Fitting a nanobody to a DUF4440 domain-containing protein

A site that spans helix and strand poses a mixed chemical problem: a binder must cover hydrophobic side chains while satisfying the charges and backbone groups beside them. The target here, a DUF4440 domain-containing protein from Alphaproteobacteria, presented such a surface. All structures and effects on binding were computed, not measured.

Target sequence: MNNHDAKELLRVYEQYMACFLANDMDGINSLVTFPITYIADGQAKQLYSFPITPKEMMESKAWDTTIDVQTHVHGVNSSKGHIVSSGTRIRKDQSIIEKYTAFYAFTKTNNCWKMFAISDVILDLQVS

Starting nanobody: QVQLQESGGGLVQAGGSLRLSCAASERISNFNLFGWFRQAPGREREFLAQIRWSSGKTYYAESVKDRTTISRDNAKNTVYLEMNNLNADDTGIYFCAALLFEVDPEYIEYLYWGQGTQVTVSS

The two are predicted to dock like this:
């Protein structure tokens, strides 16, 4: 694994995370190749909008922010890379909504990294 | 735009101590990893200490480990650097740095930096 490619990919993931925390959908969409493949419920769906949005998360789950984020590069070269990231979603009162892990596939075209597939898992925990 | 703000610098007597603070313009708890660095004139920026925000787990550069403490205060949303038994070699600009997520050590690249605060140690 090339250390330079890994750092470059992690910078792009950082940008994605910063946009997500800021509810910046234009920023998120600029980092995605559409259609994006969303892998959930035993299916791979091709979507022309990003499947996991901060607005929907705030409205449906009372999401305030995400803490304890850990991110790992699981293979990268000059044109493709895989990231697995995990975190804890919390409400404004700091109670836990859920813990998750997510897999992201990125491709680099025209010197620009873009996400083209995502698969998330909500982890088992005692949170209502 | 996220900005980090250092405070607590200034003139310090040799043998004395410093206590620096770092706060963010946005919610500091969005950052998972914080580090402190310093730079003396004409020298490379030097790593001093690192703390994971949620767990409080710390890591120190060997050269300063015995007299340096990094800590956090969740209630004040602040990260601190304390260093004791100062000497002239501790003179420099001290920087706070942060990262939104934790990564493997070989990939750490702090992407958010403060402007720095000057610490000058006099005899």
């Amino acid at each position: 694994m090339n250390n330079h490619d890994a750092k470059e990919l992690l910078r792009v993931y950082e940008q994605y995370m910063a946009c997500f925390l800021a509810n910046d959908m234009d920023g998120i969409n600029s980092l995605v190749t559409f259609p994006i493949t969303y892998i959930a419920d035993g299916q791979a769906k091709q979507l022309y909008s990003f499947p996991i949005t901060p607005k929907e998360m705030m409205e449906s789950k009372a999401w305030d922010t995400t803490i304890d984020v850990q991110t790992h590069v699981h293979g990268v070269n000059s044109s493709k890379g895989h990231i697995v990231s995990s975190g804890t979603r919390i409400r404004k009162d700091q109670s836990i909504i859920e813990k998750y892990t997510a897999f992201y596939a990125f491709t680099k075209t025209n010197n620009c990294w873009k996400m083209f597939a995502i698969s998330d898992v909500i982890l088992d925990l005692q949170v209502s | 735009q996220v900005q980090l703000q250092e405070s607590g610098g200034g003139l310090v007597q040799a043998g004395g101590s410093l206590r620096l603070s770092c706060a963010a313009s946005e919610r500091i708890s969005n950052f998972n990893l914080f580090g402190w660095f310093r730079q003396a004139p004409g020298r490379e920026r030097e790593f001093l200490a690192q703390i994971r925000w949620s767990s409080g787990k710390t890591y120190y550069a060997e050269s300063v480990k015995d007299r340096t403490t990094i800590s956090r205060d969740n209630a004040k949303n602040t990260v601190y650097l304390e260093m004791n038994n100062l000497n002239a070699d501790d003179t420099g600009i001290y920087f706070c740095a942060a990262l939104l997520f934790e990564v493997d050590p070989e990939y750490i690249e702090y992407l958010y930096w403060g402007q720095g605060t000057q610490v000058t140690v006099s005899s």

Numbering is sequential along each chain, without an antibody scheme. The nanobody's CDR3 loop lay across a target helix and an adjacent strand, while CDR1 and CDR2 met the stretch around target Asp68. Each design was made from the best one so far, called the baseline.

The first change, Y107I, replaced a CDR3 tyrosine resting on target Met1, Asn3, Ala6 and Leu10. For this variant, binding was expected to be far weaker than the baseline's. No reliable pose emerged, so contacts could not explain the loss, though a branched isoleucine may have suited the loop poorly.

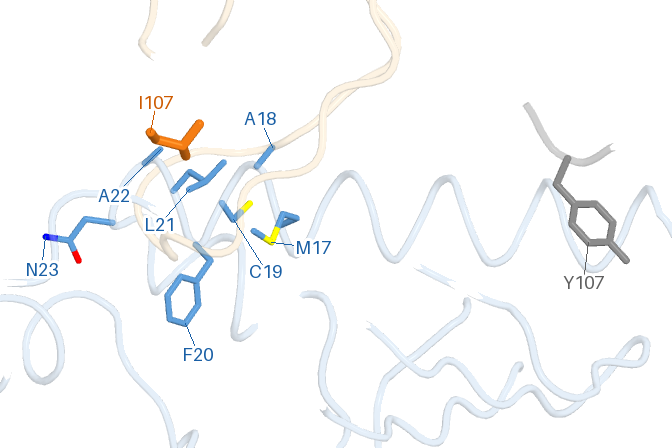
Y107I laid onto the earlier pose, with the old side chain gray, the new one orange and target Met17 through Asn23 blue. Only one of the repeated predictions is pictured each time, with dashes for its possible hydrogen bonds; only those that persist from model to model count as bonds in the text.

L99E and F101Y came together in CDR3. Leu99 grazed target Glu14, while Phe101 nestled among target Leu10, Tyr13, Glu14, Val69 and Thr71. Predicted association was strongly disfavored relative to the baseline, and the binder could not be placed confidently. Repulsion between the new glutamate and Glu14 was plausible, but either change could have contributed.

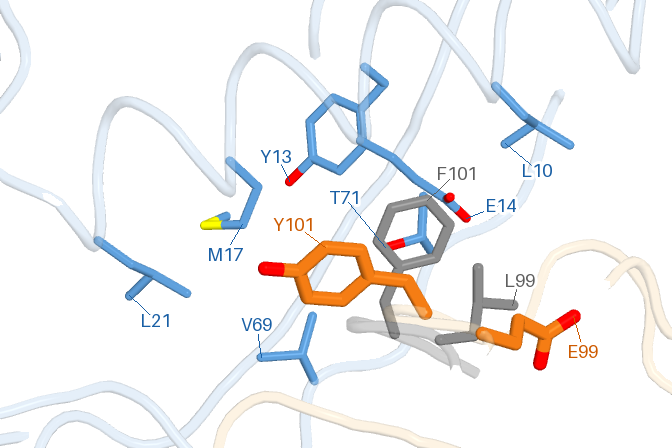
L99E and F101Y, with target residues including Tyr13, Glu14 and Val69.

Y112F removed the hydroxyl from a CDR3 tyrosine that touched and hydrogen-bonded to target Glu14. This binder underperformed the baseline in the predictions. Phenylalanine only brushed target Glu14 and Ala18, and although binder Leu99 now leaned on Glu14, that apparently did not make up for the hydrogen bond.

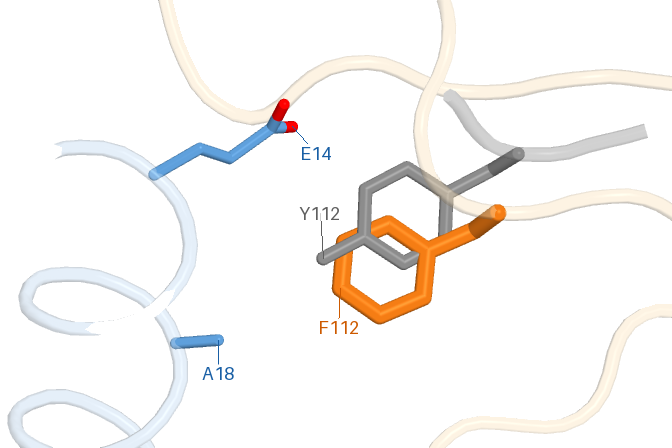
Y112F, with target Glu14 and Ala18.

The next design combined N32R and L100F. In CDR1, Asn32 touched target Asp68 and hydrogen-bonded to the Val69 backbone. In CDR3, Leu100 covered target Glu14, Met17, Ala18 and Leu21, with a backbone hydrogen bond to Glu14. Put simply, the pair was predicted to make the binder stick much less tightly. Without a dependable pose, neither larger side chain could be singled out.

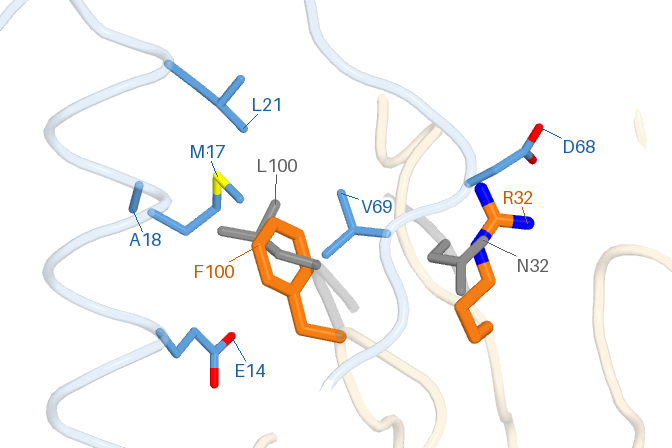
N32R and L100F, with target residues including Glu14, Leu21, Asp68 and Val69.

L100R replaced that same helix-facing leucine, while I108A shortened a CDR3 residue that skimmed target Lys7. Expected binding was far stronger, and this design became the baseline. Arg100 kept leucine's packing partners and formed a salt bridge with target Glu14, while Ala108 made no lasting contact. Binder Arg52 gained a salt bridge to target Asp68, and binder Trp53 reached target Ile67 and Ile90, although some CDR3 packing was lost. Arginine's long stem and charged tip probably suited this greasy patch beside an acid, but the two changes were not separated.

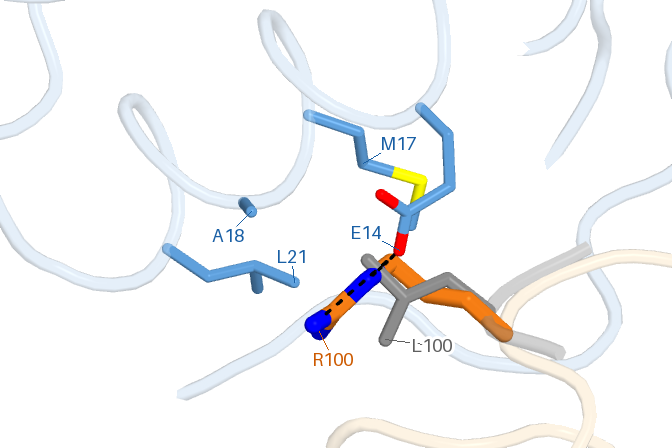
L100R, with target Glu14, Met17, Ala18 and Leu21.

R100F then put an aromatic ring in place of the arginine paired with target Glu14. Modelled association was heavily disfavored against the new baseline, with no trustworthy pose. Hydrophobic bulk seemed a poor substitute for a flexible, positively charged chain.

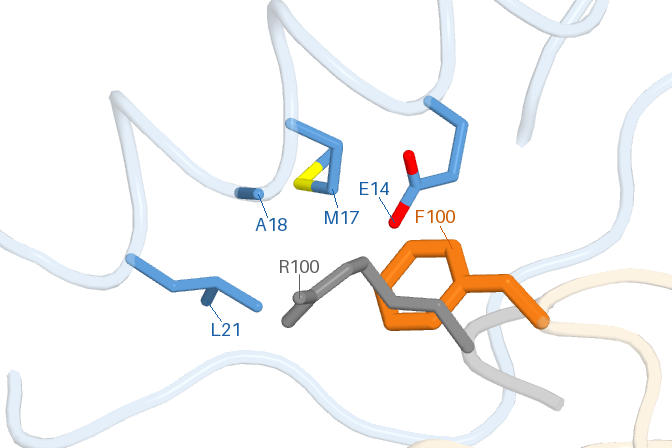
R100F, with target Glu14, Met17, Ala18 and Leu21.

S54G removed a CDR2 side chain that touched target Ile67 and hydrogen-bonded to Asp68. The binder bearing it was computed to underperform the baseline. Glycine scarcely reached either residue, binder Arg52 lost its salt bridge, and binder Trp53 left target Gln94. The serine may therefore have steadied its neighbors too.

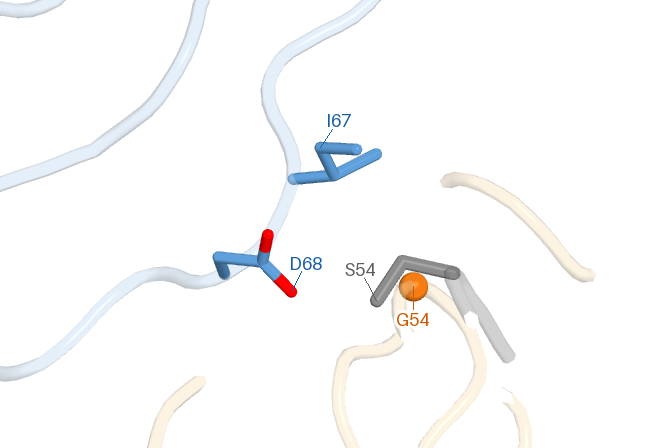
S54G, with target Ile67 and Asp68.

E106Q neutralized a CDR3 glutamate at the fringe of target Asn3 and Lys7. The binder was predicted to stick about as before, and the change was not kept. Glutamine remained just as peripheral, suggesting that this charge contributed little.

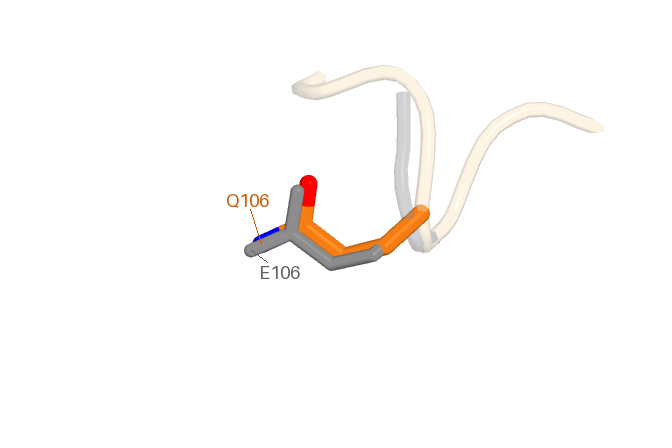
E106Q, with no target residue close enough to draw.

N32L replaced the CDR1 asparagine that now hydrogen-bonded to the backbone of both target Asp68 and Val69. Expected binding fell far below the baseline's, and no convincing pose was found. Leucine is similar in size but lacks the amide, so it probably left those backbone groups unsatisfied.

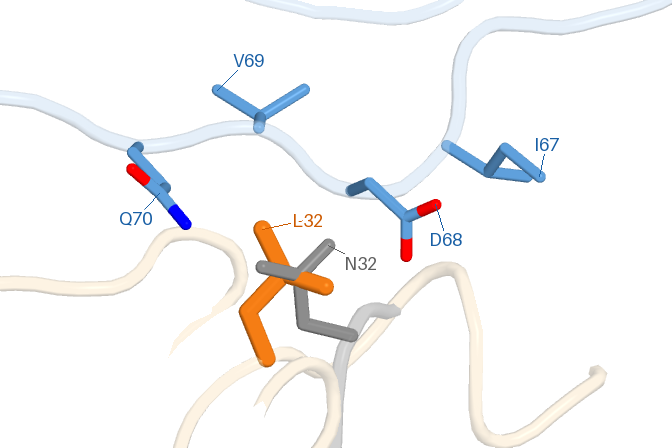
N32L, with target Ile67 through Gln70.

F101Y, now alone, added a hydroxyl to the ring lying against target Tyr13, Glu14, Met17, Val69 and Thr71. Predicted association was disfavored relative to the baseline. Tyrosine kept those contacts and added hydrogen bonds to the backbone of target Leu10 and Glu14, so the contacts did not explain the decline. Burying a hydroxyl may have cost more than the bonds returned.

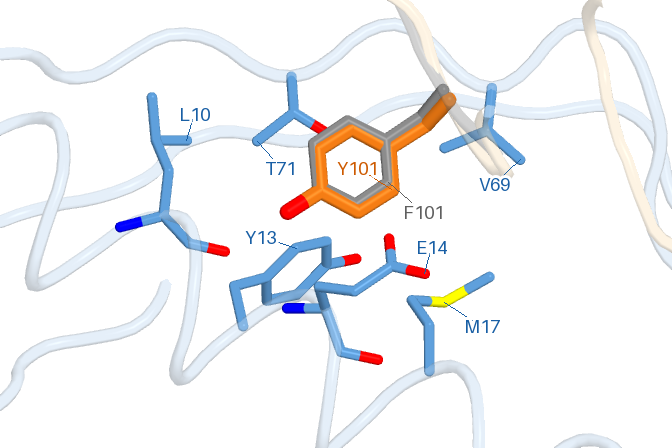
F101Y, with target Leu10, Tyr13, Glu14, Met17, Val69 and Thr71.

Y107G removed the CDR3 ring covering target Asn3, Ala6 and Leu10. In the predictions this binder performed like the baseline, which was retained. Glycine made no steady contact and binder Glu109 lost its salt bridge to target Arg11, but binder Asp104 gained a backbone hydrogen bond with target Thr71. The ring thus seemed dispensable here, and the Y107I result may have reflected isoleucine's shape or the earlier baseline.

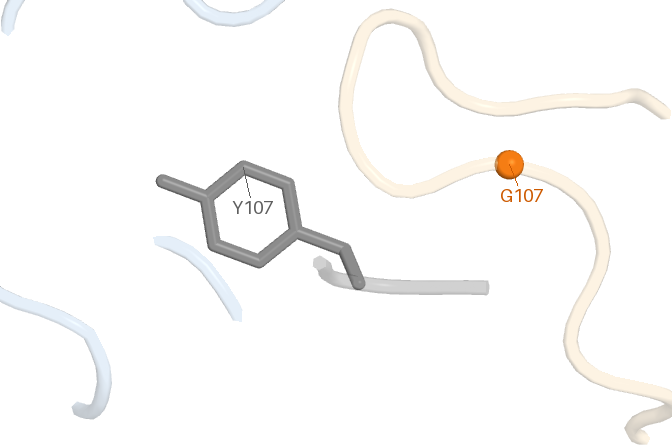
Y107G, with the old binder laid onto the new pose and no target residue close enough to draw.

S29W and E102H were made together. Ser29 in CDR1 lightly touched target Thr65 through Ile67, while Glu102 in CDR3 paired backbone to backbone with target Val69 and Thr71. The modelled binder stuck much less tightly. Trp29 settled on target Ile67 and Gln94, and His102 kept the pairing. Despite gains elsewhere, binder Arg27, Asn30 and Asn32 each lost a contact. A disturbed CDR1 was one possible cause, though neither change was tested alone.

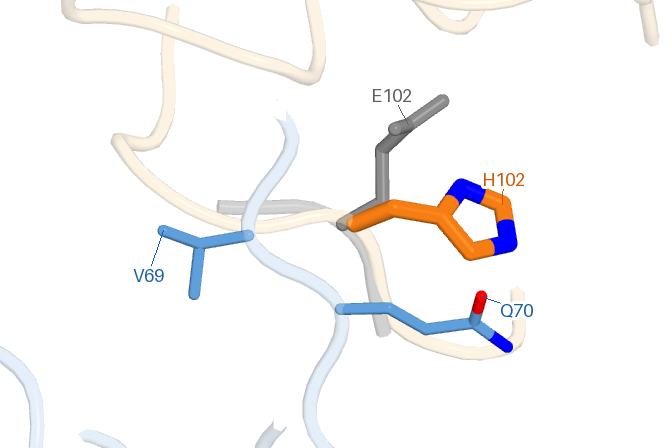
E102H, with target Val69 and Gln70.

D104N turned a CDR3 aspartate, hydrogen-bonded to target His72, into its amide. Binding was expected to be stronger than the baseline's, and the change was carried forward. Asn104 lay against His72 and hydrogen-bonded to the backbone of target Val73, while binder Glu102 gained packing and a hydrogen bond with target Gln70. Unlike a carboxylate, an amide can donate hydrogen bonds, which probably suited this strand.

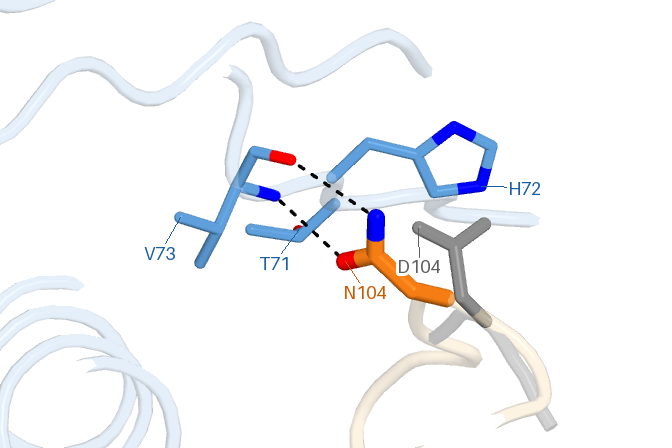
D104N, with target Thr71, His72 and Val73.

R52L and W53V altered CDR2, where Arg52 formed a salt bridge with target Asp68 and Trp53 covered target Ile67, Ile90 and Gln94. Computed association was strongly disfavored relative to the new baseline, and the pose was uncertain. Losing the charge, the broad ring or both could have been responsible.

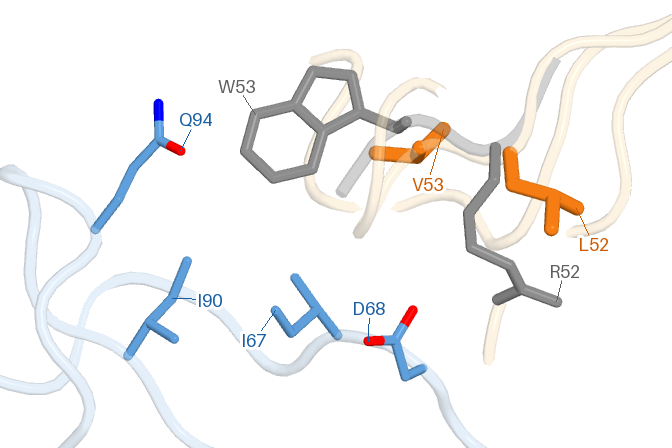
R52L and W53V laid onto the earlier pose, with target Ile67, Asp68, Ile90 and Gln94.

V103P replaced a CDR3 valine seated on target Leu10. This binder was predicted to underperform the baseline by a wide margin. Proline hardly reached target Leu10 or Thr71, binder Glu102 lost its hydrogen bond to target Gln70, and binder Ser54 slipped off target Ile67. Proline's constrained backbone may have distorted the segment running along the strand.

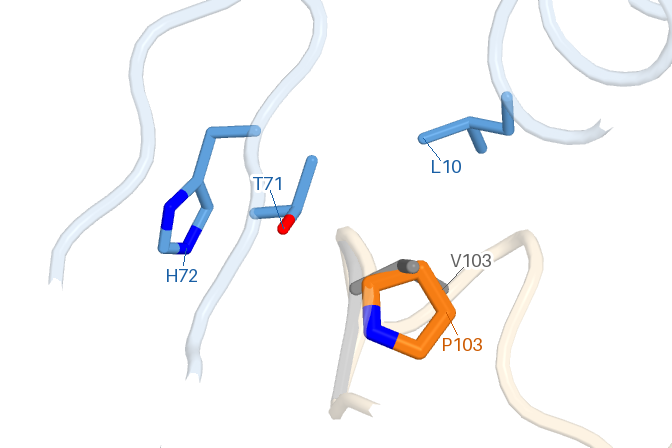
V103P, with target Leu10, Thr71 and His72.

Y112L exchanged the tyrosine bonded to target Glu14 for an aliphatic residue. In short, the binder was predicted to hold on far less tightly. Leucine found no stable contact, and binder Leu111 also came away from Glu14. Together with Y112F, this suggested that both ring and hydroxyl were useful.

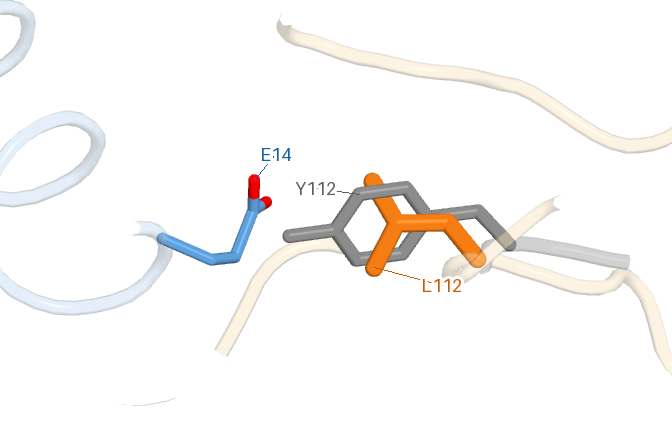
Y112L, with target Glu14.

N30G removed a CDR1 side chain that rested on target Leu21 and hydrogen-bonded to Thr65. Expected binding was much weaker than the baseline's, with no reliable placement. The change probably broke a link between the target's helix and strand, and may also have loosened the loop.

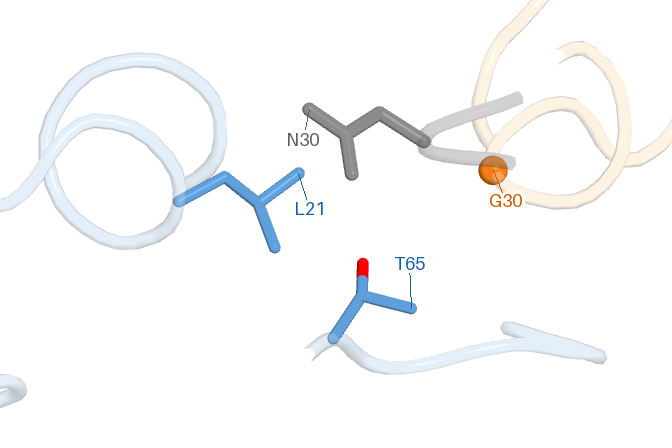
N30G, with target Leu21 and Thr65.

L111A trimmed a CDR3 leucine lying against target Arg11 and Glu14. Predicted association was on par with the baseline, which stayed in place. Alanine made no persistent contact, so leucine's packing on these charged side chains apparently added little.

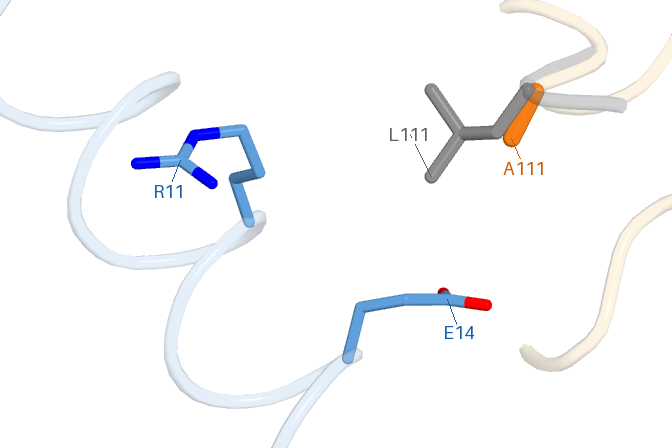
L111A, with target Arg11 and Glu14.

The best design overall carried L100R, D104N and I108A. Its interface was modelled with confidence, and its predicted binding was far better than the starting nanobody's.

Final nanobody: QVQLQESGGGLVQAGGSLRLSCAASERISNFNLFGWFRQAPGREREFLAQIRWSSGKTYYAESVKDRTTISRDNAKNTVYLEMNNLNADDTGIYFCAALRFEVNPEYAEYLYWGQGTQVTVSS

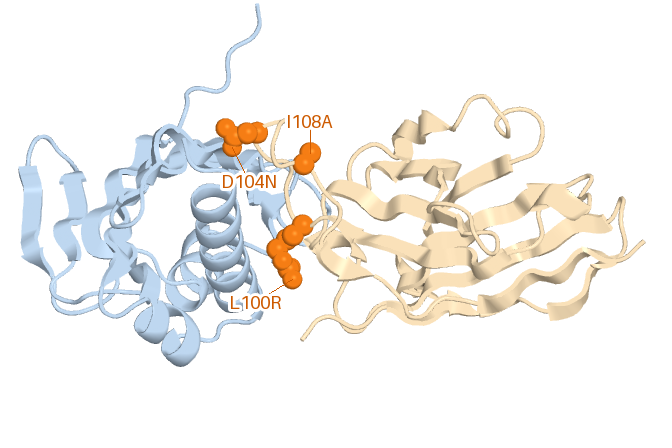
The whole final complex, with the target pale blue, the binder pale orange and side chains that differ from the start as orange spheres.

Along the target helix, the predictions favored a binder that covered hydrophobic surface while offering polar partners to Glu14. That meant flexible, positive Arg100, hydrogen-bonding Tyr112, and nonpolar Phe101 and Val103. Along the target stretch from Thr65 to Val73, they favored amides at binder positions 30, 32 and 104, with backbone pairing through position 102. In CDR2, they favored keeping Arg52 and Ser54 against target Asp68, with the binder's Trp53 ring between them.

Binder positions 106 and 111 tolerated the changes tried, and 107 accepted glycine, though isoleucine fared badly in the starting design. The predictions argued against phenylalanine at 100, a hydroxyl on the ring at 101, proline at 103, and removing the polar groups at 30, 32, 54 or 112. Added contacts alone did not guarantee better predicted binding.